Designing an antibody Fv against a BolA-like protein

Target, a BolA-like protein from Protostomia: MGVVSEESVRKCLNEALKPSHLEITDFSDGCGNKYNILVVSEKFDGLSTLESHRLVQKALGDKFDHIHALSINTYTLEKWKNKSK

Starting Fv: VH: DVQLQESGPSLVKPSQTLSLTCSVTGDSFSTGYWSWIRKFPGNRLEYMGFVNYSGSANYNPSLKSRISITRDTSKNQYYLDLNSVTTEDTATYYCANYRGSYWGQGTLVTVSA VL: DIVLTQSPATLSVTPGNSVSLSCRASQSVIIDLHWYQQKSHESPRLLIKYIDMLDSGIPSRFSGSGSGTDFTLSINSVETEDFGMYFCQQSYQDPNTFGGGTKLEIK

Here is the predicted structure of the unmutated complex.
């Protein structure tokens, strides 16, 4: 399988989640793609943490199956504003 | 537990403004997105628009010149104003949160001379 | 506007049998496809959000599938309380739109 680029991950997440803030940290090494994703989106409003993470996985689609390690942090706009205070 | 309830007139004359109130009970009003949806005779649903927690509204373009959605967080209420109604605006009007997990019971509004 | 086309318009089924309802979007809605049930004289009830995620309190006999433009609501072993109207809704592009509905009725 090919390498899942940070650019392709960013494109998928932007299209599906329309985030107001998106951080992708690439920890990839010789073992495969490894990413940390922090995403702020209105789409997480009313979702549990598990549901929010599942929504991120759904946004990645088939690319999710080719990521060796993935860490996800999700925020609503309100939670993101409150965190920075 | 969130509950929504519509209130307002059931009969409105053509050319008047249709004004409805949605009362929200529970602890989520100030942070949510709040919508108006209507169902026409014949089971066609139309999404009219929503207002968010900051007071910003988004409207269906087909209604943009006639619609206003506003809120009053001190009363946990949000409002629909639809100007210049015609008989084609006869429908059951629902308030709902944006994600659609909570709906009011609906109120039938008839526009008739 | 994104048009959602539901088929069939009416589906007759004997309780205990399984059914599938179709929703086709005029353009991709990515993951923003949701399903509602509405019985006579009741408000719509959210069944499934984001293609396949059951809303709280919805029986597991309901399931969703699909991607992009083609979506399916499945009801395994239909029960008598399941009869009514079913609507799909997209929230990908403003304005949000609904499909024309499928009436599920007893055979």
């Amino acid at each position: 399988m090919g390498v899942v680029s940070e650019e392709s991950v960013r494109k998928c997440l932007n299209e599906a989640l329309k985030p107001s803030h998106l951080e992708i940290t690439d920890f990839s090494d010789g073992c495969g793609n490894k990413y940390n994703i922090l995403v702020v989106s209105e789409k997480f409003d009313g979702l549990s943490t598990l549901e929010s993470h599942r929504l991120v996985q759904k946004a990645l689609g088939d690319k999710f199956d080719h990521i060796h390690a993935l860490s996800i942090n999700t925020y609503t706009l309100e939670k993101w504003k409150n965190k920075s205070k | 537990d969130v509950q929504l309830q519509e209130s307002g007139p059931s009969l409105v004359k053509p050319s008047q403004t249709l004004s409805l109130t949605c009362s929200v009970t529970g602890d989520s009003f100030s942070t949510g997105y709040w919508s108006w949806i209507r169902k026409f005779p014949g089971n066609r649903l139309e999404y009219m628009g929503f207002v968010n927690y900051s007071g910003s509204a988004n409207y269906n373009p087909s209604l943009k010149s006639r619609i206003s959605i506003t809120r009053d967080t001190s009363k946990n209420q949000y409002y629909l104003d639809l100007n210049s109604v015609t008989t084609e605006d006869t429908a059951t009007y629902y308030c709902a949160n944006y994600r659609g997990s909570y709906w009011g019971q609906g109120t039938l509004v008839t526009v008739s001379a | 506007d994104i048009v959602l086309t539901q088929s069939p318009a009416t589906l007759s089924v004997t309780p205990g049998n399984s059914v599938s309802l179709s929703c086709r979007a005029s353009q991709s809605v990515i993951i923003d496809l949701h399903w509602y049930q509405q019985k006579s004289h009741e408000s719509p009830r959210l069944l499934i959000k984001y293609i396949d995620m059951l809303d709280s309190g919805i029986p597991s006999r309901f399931s969703g599938s699909g991607s992009g433009t083609d979506f399916t609501l499945s009801i395994n072993s239909v029960e008598t309380e399941d009869f009514g109207m079913y609507f799909c809704q997209q929230s990908y592009q403003d304005p949000n739109t609904f499909g024309g509905g499928t009436k599920l009725e007893i055979k």

The site spans target residues E15, A16, L17, E42, K43, E51, L55, K58 and E78 in helices, and K18, D45 and L47 in loops. Binder residues are marked heavy or light and numbered sequentially along each chain. Every structure and outcome here is computed, with binding predicted from a modelled interface rather than measured. Each design is compared with its parent, the best design up to that point.

What does light I51R do in CDR-L2?

Prediction: The design is far inferior by the score. Light I51 has no steady target contact, yet with arginine the model cannot place the binder confidently. Positive charge near target K58 may be unwelcome, or the isoleucine may support the loop's shape.

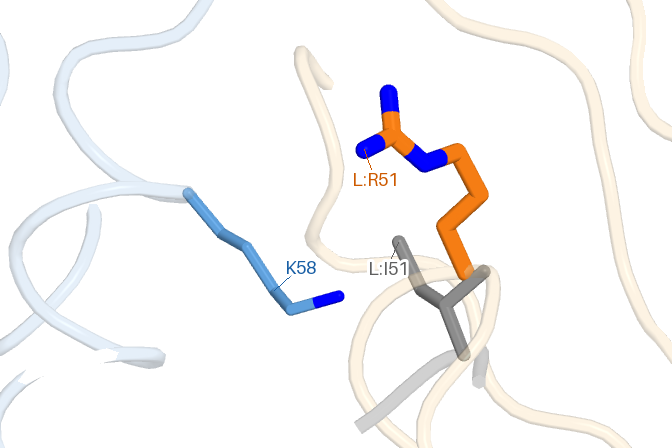
Light I51R near target K58, with the old side chain gray, the new one orange and target residues blue. Dashes in these pictures mark polar contacts in a single prediction; the discussion ignores those that don't recur across predictions.

How does light I30L + Y50W fare?

Prediction: A much weaker binder is expected. In the parent, light I30 rests on target A16 and light Y50 on target L55; the variant has no reliable placement. Leucine's different branching or tryptophan's bulk could spoil the fit, but their effects cannot be separated.

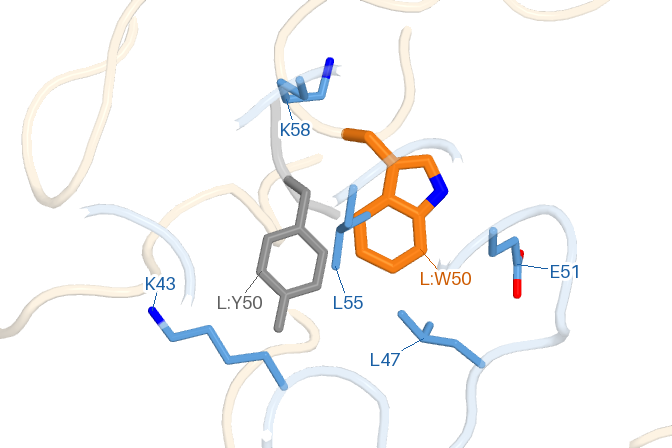
Light Y50W with target K43, L47, E51, L55 and K58.

What follows from heavy Y33Q + light Y50F + light D55E?

Prediction: This design is superior by the score and becomes the parent. In CDR-H1, heavy 33 trades packing on target E42 for a hydrogen bond to target D45. Light F50, in CDR-L2, keeps target L55 and adds L47, plausibly because a ring without a hydroxyl suits these leucines. Light 55 has no steady contact before or after. No single mutation can take the credit.

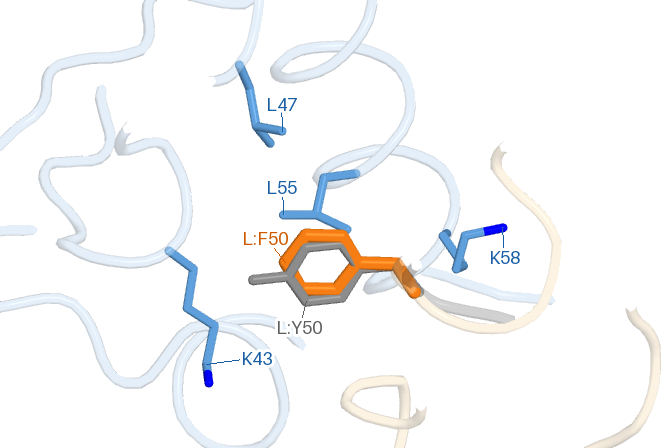
Light Y50F with target K43, L47, L55 and K58.

What if heavy Q33Y restores the tyrosine?

Prediction: The two designs are about level, and the parent keeps glutamine. Tyrosine replaces the hydrogen bond to target D45 with one to E42 and lies against both. Either residue seems to serve, suggesting that the previous gain comes from the light mutations.

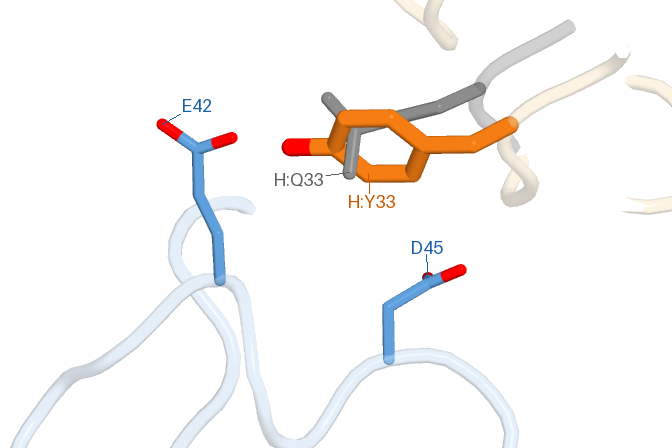
Heavy Q33Y with target E42 and D45.

What about light S91D + Q93G in CDR-L3?

Prediction: The binder is expected to be stronger, and both mutations carry forward. Light S91 only grazes target K43, while light Q93 and both replacements make no steady contact. The contacts leave the gain unexplained; a change in loop shape or charge is possible.

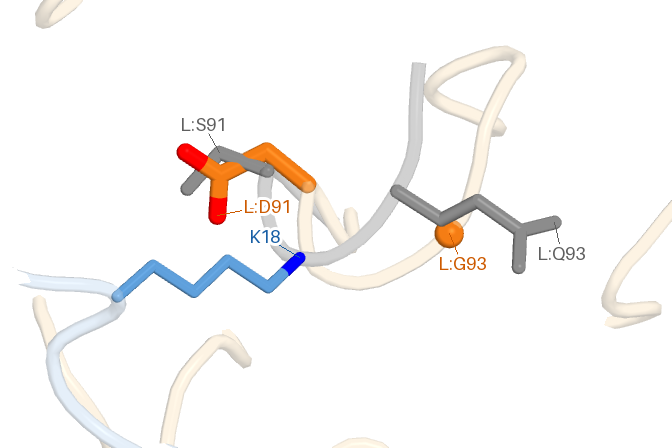
Light S91D + Q93G near target K18.

How does heavy R99Q + light M53R compare?

Prediction: By the score, it is greatly inferior. Heavy R99, in CDR-H3, only brushes target E42, K43 and D45 in the parent, while light M53, in CDR-L2, packs against target E51. The variant yields no dependable complex, and either mutation could be responsible.

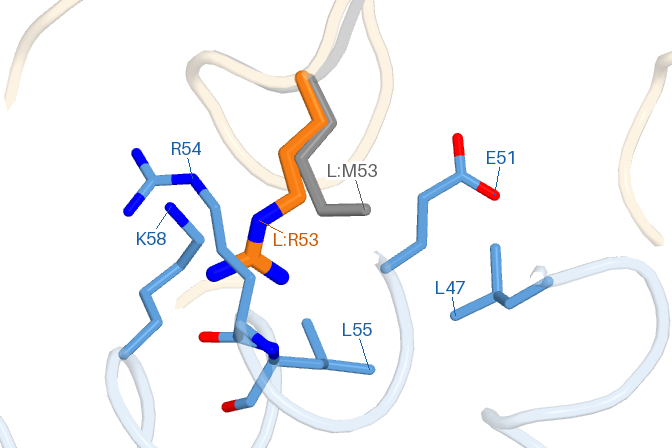
Light M53R, laid onto the parent's pose, with target L47, E51, R54, L55 and K58.

And light M53R alone?

Prediction: Again a far weaker binder is expected, with no confident placement, so this mutation suffices for a large loss. Arginine might seem a natural partner for target E51, but target R54 and K58 are also close. Methionine's flexible, uncharged chain probably fits this spot better.

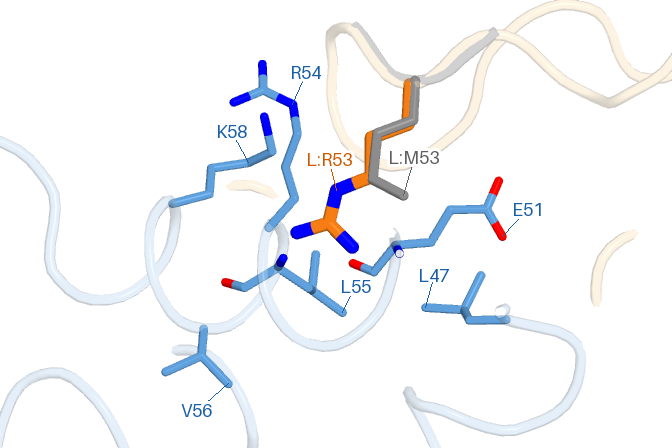
Light M53R, laid onto the parent's pose, with target L47, E51, R54, L55, V56 and K58.

What happens with light I30S + D32F in CDR-L1?

Prediction: The design is much inferior by the score. Light I30 packs on target E15 and A16, and light D32 forms a salt bridge with target K43. Serine offers less packing surface and phenylalanine has no charge; either loss may explain why the model finds no convincing arrangement.

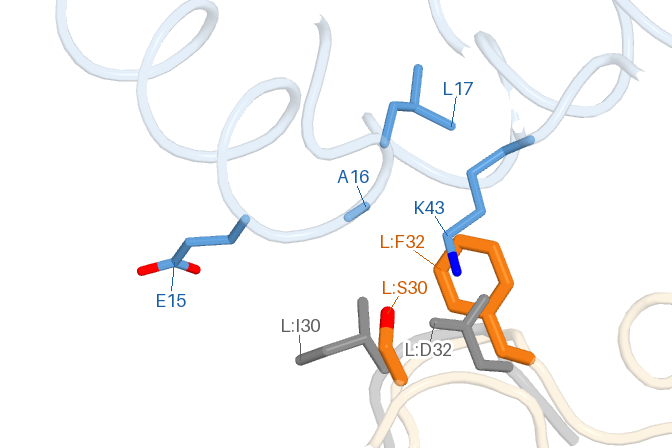
Light I30S + D32F with target E15, A16, L17 and K43.

What is the effect of light K49D, in the framework?

Prediction: Weaker binding is expected. Light K49 lies along target L47 and forms a salt bridge with target E51. The short aspartate loses that bridge, hardly reaches L47 and probably repels E51. Packing on L47 also passes from light F50 to light M53.

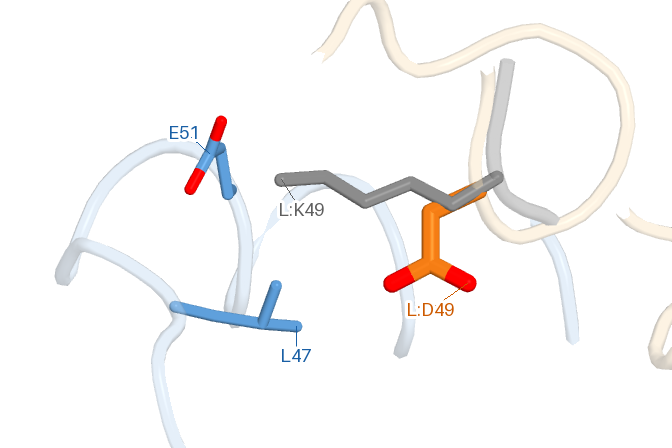
Light K49D with target L47 and E51.

Where does heavy Q33L + light I30F + light I31D lead?

Prediction: It is far inferior by the score, and the binder sits differently. Heavy 33 leaves its faint contact with target E42 and D45 to pack on K18, P19 and S20. Light 30 gives up target E15 and A16 and merely skims K58. Light I31 packs on target A16, L55 and K58, whereas aspartate makes no steady contact. Charge on that largely nonpolar patch is one plausible cause among the three mutations.

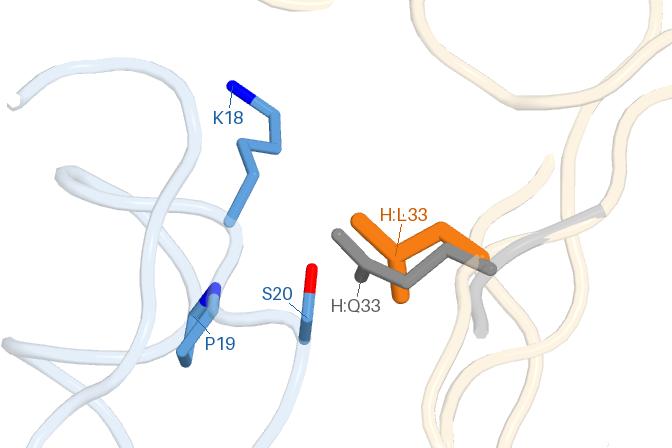
Heavy Q33L, with the parent laid onto the new pose, beside target K18, P19 and S20.

Does light D52E change anything in CDR-L2?

Prediction: The expected result is a weaker binder. Light D52 forms salt bridges with target R54 and K58. Glutamate keeps only the K58 bridge, although it and light I51 now pack on that lysine. With the charge unchanged, the extra length appears to be the problem.

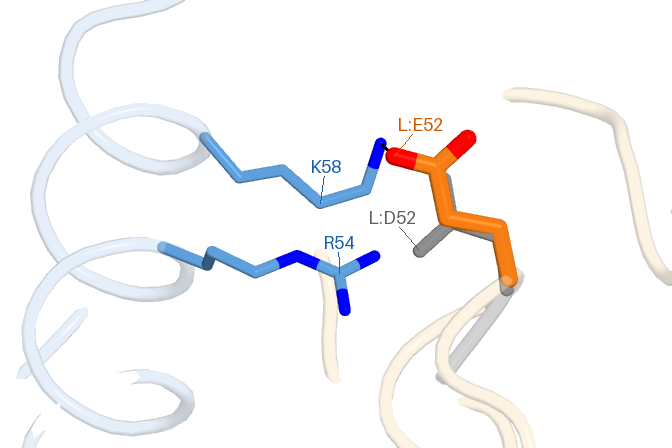
Light D52E with target R54 and K58.

What of light D52G?

Prediction: The score marks it as greatly inferior. Glycine removes the side chain that pairs with target R54 and K58, and no trustworthy pose remains. The loss exceeds that with glutamate, suggesting that the negative charge matters, though glycine may also loosen the loop.

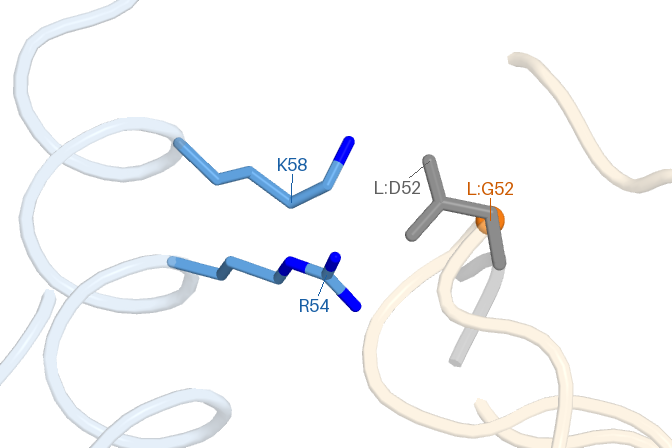
Light D52G with target R54 and K58.

How does heavy T31R + light D52L + light Y92G perform?

Prediction: Binding is expected to be much weaker, and the complex cannot be modelled confidently. In the parent, heavy T31 touches target E78, light D52 pairs with target R54 and K58, and light Y92 packs on target K18 with a backbone hydrogen bond. Losing the acid at light 52 could be enough, so little can be said about the other two mutations.

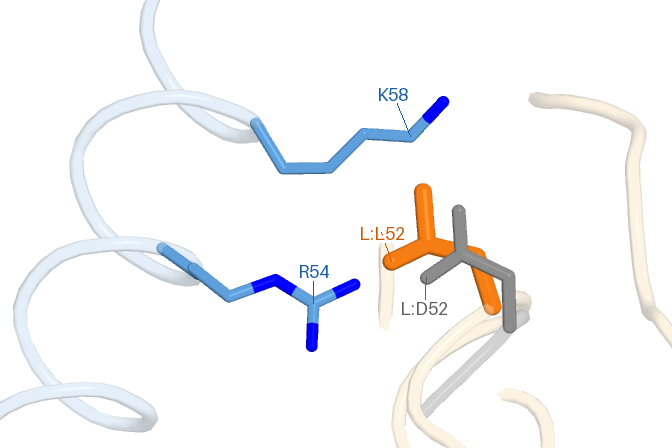
Light D52L with target R54 and K58.

What does light M53H bring?

Prediction: This design is far inferior by the score. Methionine packs on target E51, but histidine leaves the binder without a settled position. Like arginine, it is more polar than methionine, which suggests a preference for a pliable, nonpolar side chain.

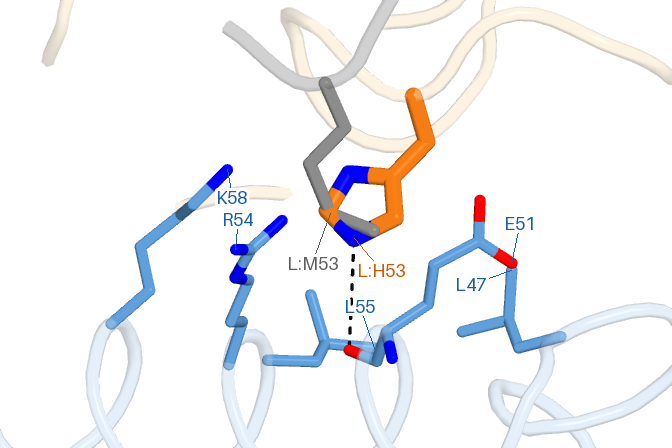
Light M53H with target L47, E51, R54, L55 and K58.

What comes of heavy Q33K + light D52S + light M53R?

Prediction: A far weaker binder is expected, without a credible pose. The mutations replace heavy Q33's slight contact with target E42 and D45, light D52's bridges to target R54 and K58, and light M53's packing on target E51. Light M53R is already very costly alone, so the lysine and serine cannot be judged separately.

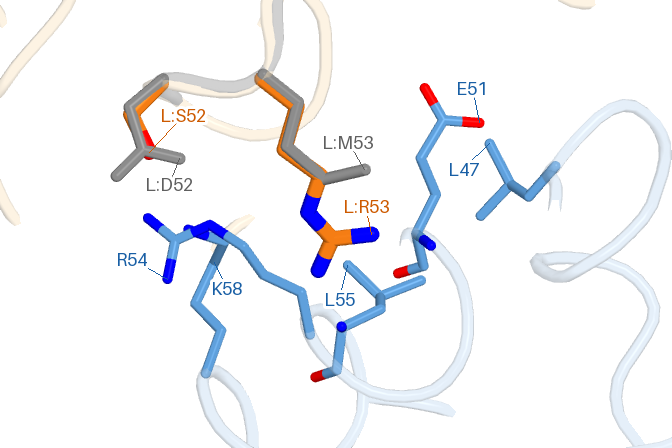
Light D52S + M53R, laid onto the parent's pose, with target L47, E51, R54, L55 and K58.

How does heavy R99H fare in CDR-H3?

Prediction: It is superior by the score and replaces the parent. Arginine only brushes target E42, K43 and D45, whereas histidine packs on D45. Heavy Y53, in CDR-H2, also gains a hydrogen bond to D45. The compact ring may let both heavy loops settle against this part of the target.

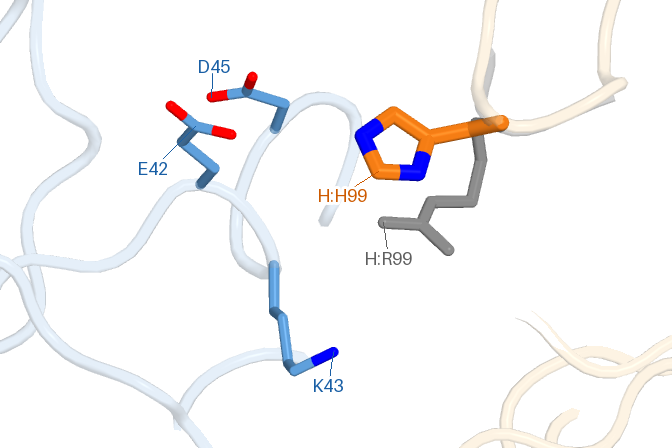
Heavy R99H with target E42, K43 and D45.

The best design overall carries heavy Y33Q + R99H and light Y50F + D55E + S91D + Q93G. It is expected to be a much stronger binder than the start, although its modelled interface is only moderately confident.

Final Fv: VH: DVQLQESGPSLVKPSQTLSLTCSVTGDSFSTGQWSWIRKFPGNRLEYMGFVNYSGSANYNPSLKSRISITRDTSKNQYYLDLNSVTTEDTATYYCANYHGSYWGQGTLVTVSA VL: DIVLTQSPATLSVTPGNSVSLSCRASQSVIIDLHWYQQKSHESPRLLIKFIDMLESGIPSRFSGSGSGTDFTLSINSVETEDFGMYFCQQDYGDPNTFGGGTKLEIK

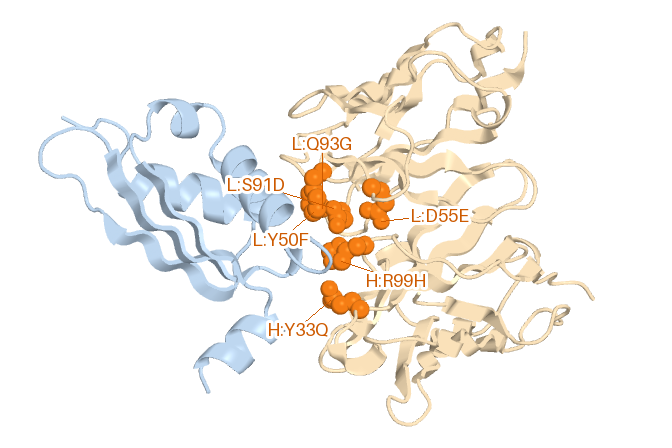
The whole final complex, with the target pale blue, the binder pale orange and side chains that differ from the start as orange spheres.

For this target, the predictions favor nonpolar packing bordered by matched charges, mostly from the light chain. The clearest preferences are aspartate at light 52 for target K58 and, in some models, R54; lysine at light 49 for target E51; and methionine at light 53 against E51. Light F50 covers target K43, L47 and L55, light I30 and I31 cover the surface around A16, light D32 pairs with K43, and light Y92 meets K18, though these positions are tested only in combinations.

On the heavy side, the predictions favor histidine at 99 against target D45, supported by heavy Y53, while heavy T31 stays on target E78 and heavy 33 accepts glutamine or tyrosine. They weigh against arginine at light 51, arginine or histidine at light 53, a reversed charge at light 49, and lengthening or removing the acid at light 52.